User: The target is L-dopachrome isomerase from Gammaproteobacteria: MPYLNITTNQSVTDENALLKAASKTVASASGKPESYVMIRLNHNVAMSFAGSTDPAAILDYRSLGLPADRKAFSDALCTLIEQQIGVSGSRTYISMTDSERQNWGWDHSTF

The starting design is a 65-residue minibinder: GREARIAELERQLAAAKERFVELDDAYARETAANGDSPEAQRIHRGMPAQLAEMSRLTRAIRRLQ

This is the structural model for those sequences.
């Protein structure tokens, strides 16, 4: 039930390549099957960070449970963003939310 | 009656949800310890059946409402 929402002020020229790479990264790093991973991309969004509109990104991650090693997870996601979008990890925020089962809806029900 | 049938289906749905969450947790633990091991693959292969059961039961309940 992993959901990753990627927002950046940069232009992503090959959206499908990014979505595919992100899906595999989330599955590998989260320990969840890729078949349950959802990726969303918002690019060319007006953003500032530290008073600057230089390249920046924010990643919102939600799932049933979070990886035990959140540091390794952050590293994997920052690496993905650096390689695919070119935004430095120093200008990338990652928010991680552990959702309760009852708060995660699917197919007219919850978990 | 109808209410008793719905209550039984809801009990079955709750049980299917528990089995899925147990598999999901087990998969996460196994992959964290041993990567994409044969055990991780076995756990993963069992997960779609539980999701399908949850979906069937949800639809059955909705048809009675």
């Amino acid at each position: 039930m992993p959901y990753l929402n990627i927002t950046t002020n940069q232009s992503v020229t090959d959206e499908n390549a990014l979505l595919k790479a992100a899906s595999k990264t989330v599955a590998s790093a989260s320990g969840k099957p890729e078949s349950y991973v959802m990726i969303r991309l918002n690019h060319n969004v007006a953003m500032s960070f530290a008073g600057s509109t230089d390249p920046a990104a924010i990643l919102d991650y939600r799932s049933l449970g979070l990886p035990a090693d959140r540091k390794a997870f952050s590293d994997a996601l920052c690496t993905l963003i650096e390689q695919q979008i070119g935004v430095s990890g120093s200008r990338t925020y990652i928010s991680m939310t552990d959702s309760e089962r009852q708060n995660w809806g699917w197919d007219h029900s919850t978990f | 009656g109808r209410e008793a049938r719905i209550a039984e289906l809801e009990r079955q749905l709750a049980a299917a949800k528990e089995r899925f969450v147990e598999l999901d947790d087990a998969y996460a633990r196994e992959t964290a310890a041993n990567g994409d091991s044969p055990e991780a693959q076995r756990i993963h292969r069992g997960m779609p059946a539980q999701l399908a059961e949850m979906s069937r039961l949800t639809r059955a309940i909705r048809r009675l409402q």

How does it sit on the target?

Advisor: Two binder helices form the interface. On the first, Lys17 and Phe20 meet the target's Phe111, Glu18 and Val21 its Arg101, Asp24 its Lys32, and Tyr27 its Gly31–Pro33 loop. On the second, His44, Met47 and Leu51 cover the region around target Pro33 and Tyr36, while Met54, Ser55, Thr58, Arg59 and Arg62 follow the target's Trp106–Phe111 loop. Every structure and binding effect described here is computed, not measured.

User: What does F20W+V21D do?

Advisor: It gives a predicted loss. Binder Phe20 originally rests against target Met1 and Phe111, and Val21 against target Arg101. The variant cannot be placed reliably, so its contacts are unknown, and neither edit can be blamed alone.

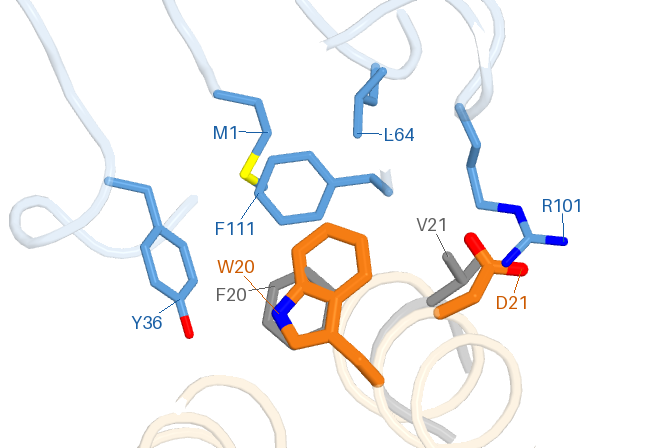
F20W+V21D is shown near target Met1, Arg101 and Phe111, with old side chains gray, new ones orange and target residues blue. In every panel, a dashed line is a polar contact in that particular model; the text counts only contacts that most of the models share.

User: And H44W?

Advisor: A loss is predicted here too. Binder His44 touches target Pro33 and hydrogen-bonds to Ser35. Tryptophan may be too bulky to take over that role, though there is no dependable structure to confirm it.

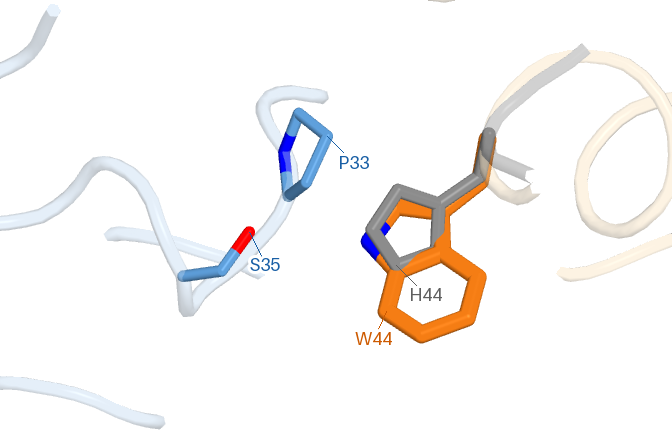
H44W is shown with target Pro33 and Ser35.

User: What about V21F?

Advisor: This variant is a predicted gain and becomes the current lead. Valine reaches only target Arg101, whereas phenylalanine also reaches Leu64 and Phe111. The larger nonpolar contact probably outweighs the hydrogen bond lost between binder Lys17 and target Ser109.

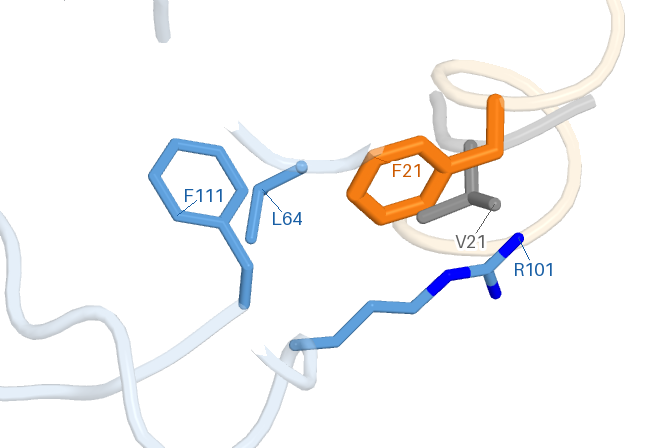
V21F is shown with target Leu64, Arg101 and Phe111.

User: How does D24E+M54Y fare on top of that?

Advisor: It brings a large predicted gain, and both edits join the current lead. Binder Glu24 keeps the aspartate's salt bridge to target Lys32. Where Met54 lies against target Trp106 and Phe111, Tyr54 also contacts Ser109 and Thr110, and hydrogen-bonds to the backbone of Trp106, Ser109 and Thr110. Binder Ala28 now meets target Gly31 as well. A ring tipped with a hydroxyl plausibly suits a loop offering both aromatic side chains and accessible backbone, but this variant does not separate the two edits.

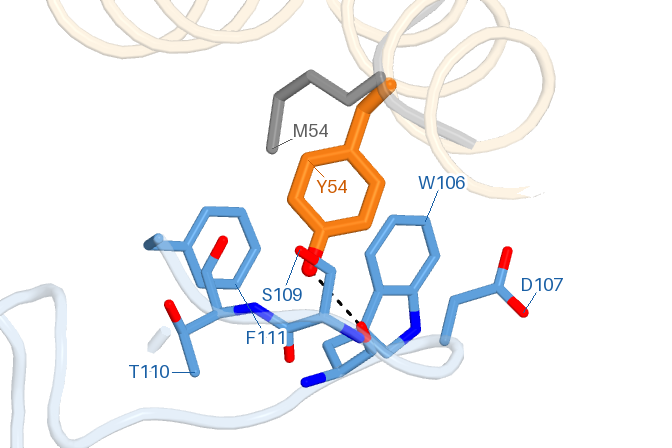
M54Y is shown with target Trp106, Ser109, Thr110 and Phe111.

User: What happens with P48D?

Advisor: The result is a predicted gain, so the current lead takes on Asp48. Proline only grazes target Tyr36, while aspartate forms hydrogen bonds with it, one involving backbone. Binder Leu51 also picks up target Met1. Removing proline, which lacks a backbone amide hydrogen, may additionally steady the helix.

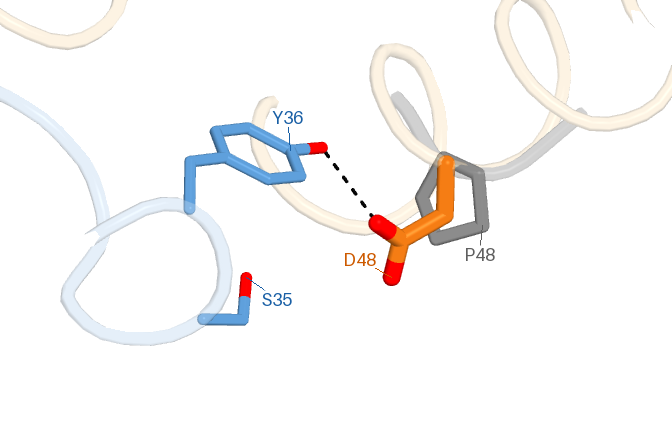
P48D is shown with target Ser35 and Tyr36.

User: And Y54T?

Advisor: That is a predicted loss. Threonine makes none of the tyrosine's hydrogen bonds to the target backbone and scarcely reaches Trp106, while binder Leu51 loses target Met1. It has a hydroxyl, but apparently on too short a side chain.

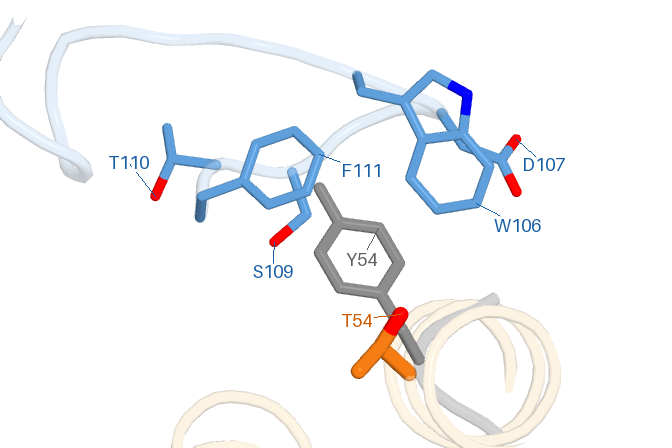
Y54T is shown with target Trp106, Ser109, Thr110 and Phe111.

User: What does F21Y do?

Advisor: Adding the hydroxyl leads to a predicted loss. The ring keeps target Arg101 and Phe111 and gains a hydrogen bond to the Phe111 backbone, but gives up Leu64. Binder Glu24 also fits less closely against target Lys32. The new bond seems a poor trade for the nonpolar contact.

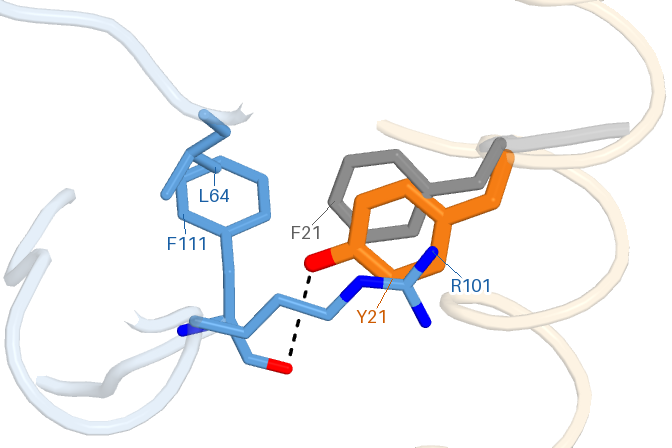
F21Y is shown with target Leu64, Arg101 and Phe111.

User: How about K17H+D48T?

Advisor: The pair produces a large predicted loss. Binder His17 hydrogen-bonds to the backbone of target Phe111 instead of Thr110, and Thr48 retains the bonds to target Tyr36. Meanwhile binder Tyr54 loses its contact with target Phe111 and its bonds to the Trp106 and Ser109 backbone, though it gains another bond to Ser109. Disturbing that tyrosine may be the cost, but which edit does so is unclear.

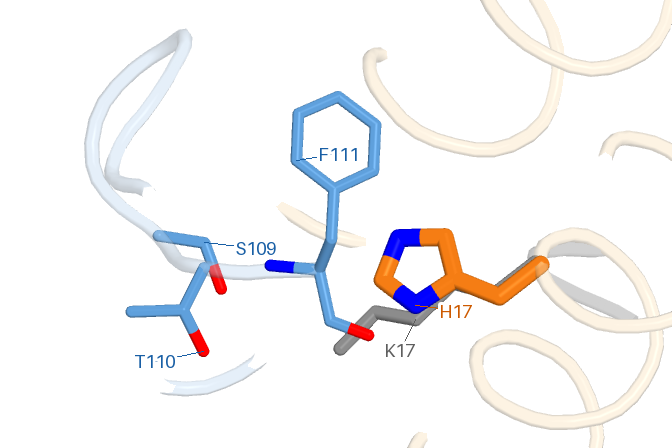
K17H is shown with target Ser109, Thr110 and Phe111.

User: And Y54N?

Advisor: The prediction is a loss. Asparagine holds no lasting contact with the target loop that tyrosine grips. Binder Ala28 also parts from target Gly31, and Leu51 from target Met1 and Phe111. Hydrogen-bonding ability seems insufficient without the ring's reach and surface.

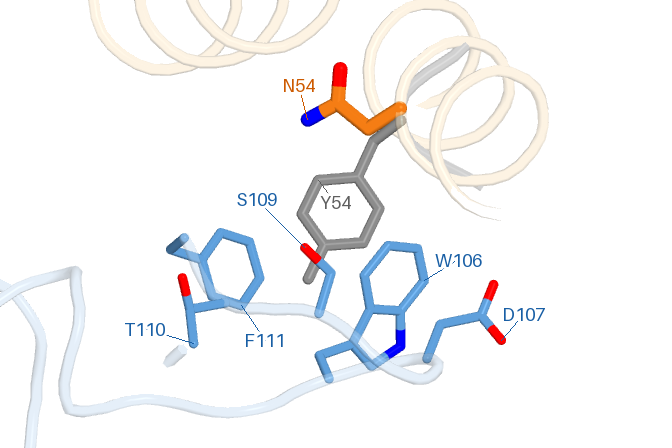
Y54N is shown with target Trp106, Ser109, Thr110 and Phe111.

User: What comes of Y27M+R62L?

Advisor: Together they give a predicted loss. Binder Tyr27 spans target Gly31, Lys32 and Pro33, but methionine keeps only Pro33, and neighbouring binder Ala28 loses Gly31. Leu62 retains little of the arginine's contact with target His108. A salt bridge forms between binder Arg59 and target Asp107, apparently without compensating. From this variant alone, either edit could be responsible.

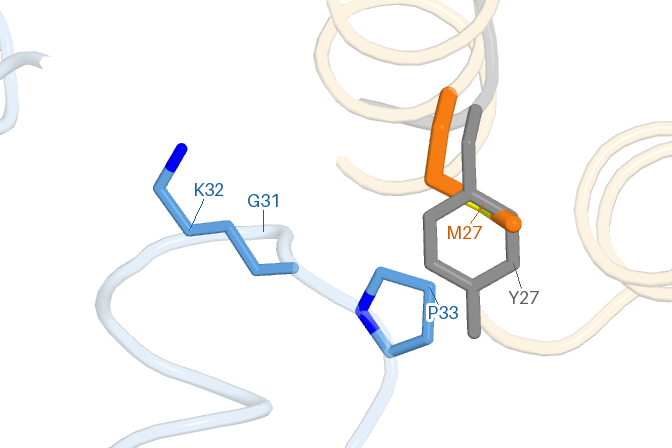
Y27M is shown with target Gly31, Lys32 and Pro33.

User: What about E24Y+Y54M?

Advisor: This comes out as a predicted loss. Binder Tyr24 gives up the salt bridge to target Lys32, but adds contacts with Met1 and Leu64, including a hydrogen bond to the Leu64 backbone. Met54 keeps only target Phe111, with none of the tyrosine's hydrogen bonds. The other replacements of binder Tyr54 suggest that its removal contributes, leaving the effect of E24Y unknown.

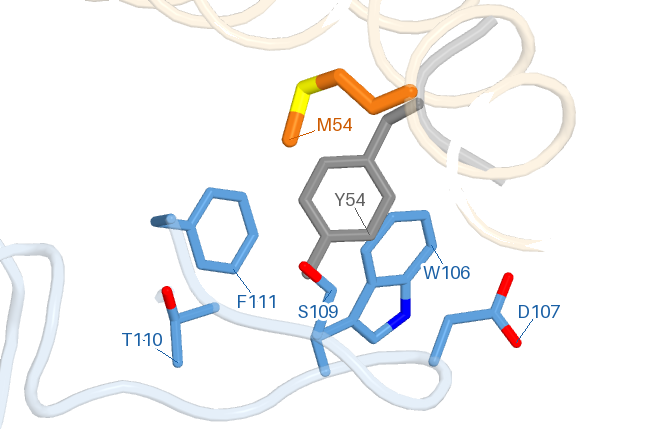
Y54M is shown with target Trp106, Ser109, Thr110 and Phe111.

User: How does Y27F compare?

Advisor: Predicted binding is essentially unchanged, and the current lead keeps Tyr27. Phenylalanine covers the same target residues, Gly31, Lys32 and Pro33, so the hydroxyl appears dispensable.

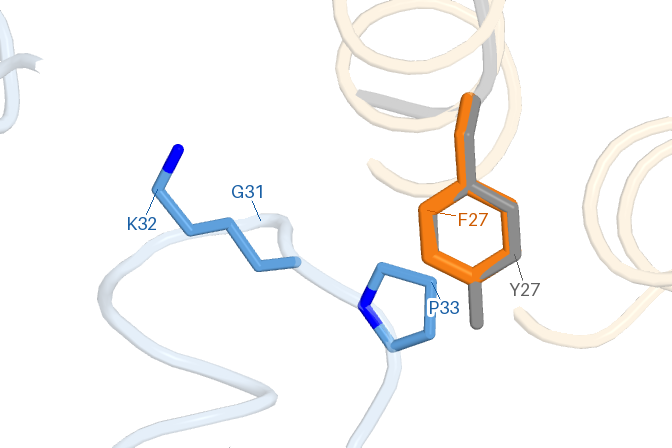
Y27F is shown with target Gly31, Lys32 and Pro33.

User: And E18R+F21E?

Advisor: A large loss is predicted. Binder Arg18 loses the glutamate's salt bridge to target Arg101 and finds no stable partner. Binder Glu21 and Glu24 both pair with that arginine instead, but the ring's contacts with target Leu64 and Phe111 vanish, as does the bond from binder Tyr54 to the target's Trp106 backbone. Charge pairing probably cannot replace the nonpolar contact, although both edits may contribute.

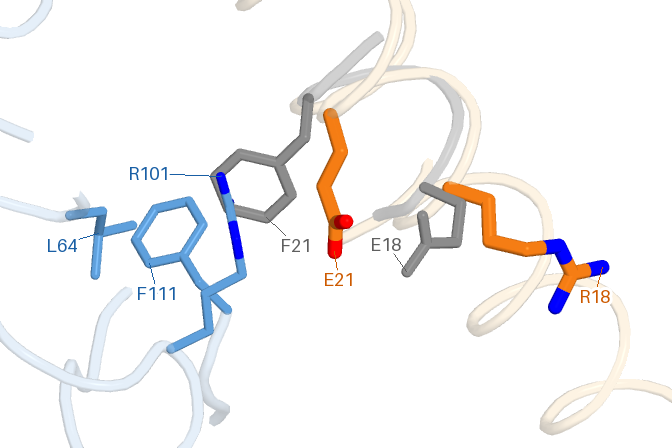
E18R+F21E is shown with target Leu64, Arg101 and Phe111.

User: What does K17I do?

Advisor: It makes no appreciable predicted difference and is not carried forward. Isoleucine still lies against target Phe111 but lacks the lysine's hydrogen bond to the Thr110 backbone. That bond thus seems to matter little, and its absence is unlikely to explain the K17H+D48T result.

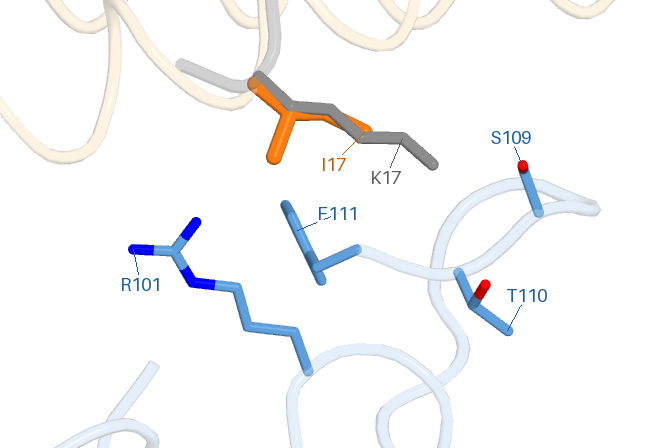
K17I is shown with target Arg101, Ser109, Thr110 and Phe111.

User: What about R62L alone?

Advisor: The prediction is level with the current lead, which retains Arg62. Contact with target His108 mostly disappears, while binder Arg59 pairs with target Asp107. Since this edit is tolerated alone, Y27M is the likelier cause of the predicted loss from Y27M+R62L.

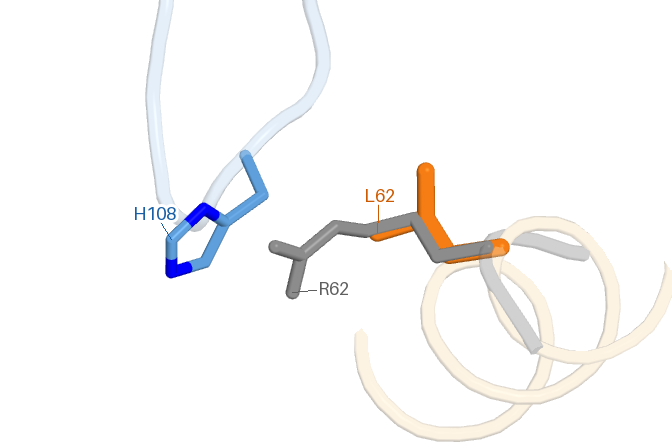
R62L is shown with target His108.

User: And E24Q?

Advisor: This edit is predicted to be neutral, so Glu24 stays. Glutamine still rests against target Lys32 without forming the salt bridge, suggesting that the charge is not essential.

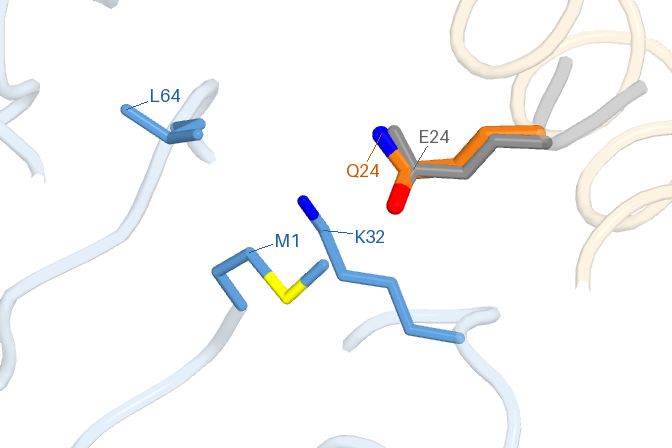
E24Q is shown with target Met1, Lys32 and Leu64.

User: Which design is best overall?

Advisor: The one carrying V21F+D24E+P48D+M54Y, a large predicted gain over the start, with a confidently modelled interface. Its sequence is: GREARIAELERQLAAAKERFFELEDAYARETAANGDSPEAQRIHRGMDAQLAEYSRLTRAIRRLQ

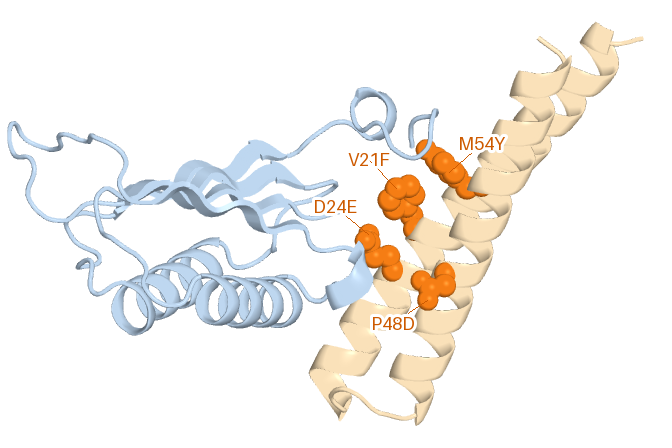
The whole final complex shows the target in pale blue, the binder in pale orange and side chains that differ from the start as orange spheres.

User: So what does this target want from a binder?

Advisor: The predictions favor three aromatic binder residues with distinct jobs. Position 21 is best served by phenylalanine, a nonpolar ring against target Leu64, Arg101 and Phe111. Position 54 calls for tyrosine, which both covers the target's Trp106–Phe111 loop and hydrogen-bonds to its backbone. Position 27 takes either ring across target Gly31–Pro33. They also favor aspartate over proline at binder position 48, beside target Tyr36.

Binder positions 17, 24 and 62 each tolerate at least one uncharged replacement. Phe20 and Glu18 are sensible to keep, though the evidence comes only from paired edits. The predictions argue against tryptophan at 44, polar groups at 21, smaller side chains at 54 and, probably, giving up the ring at 27.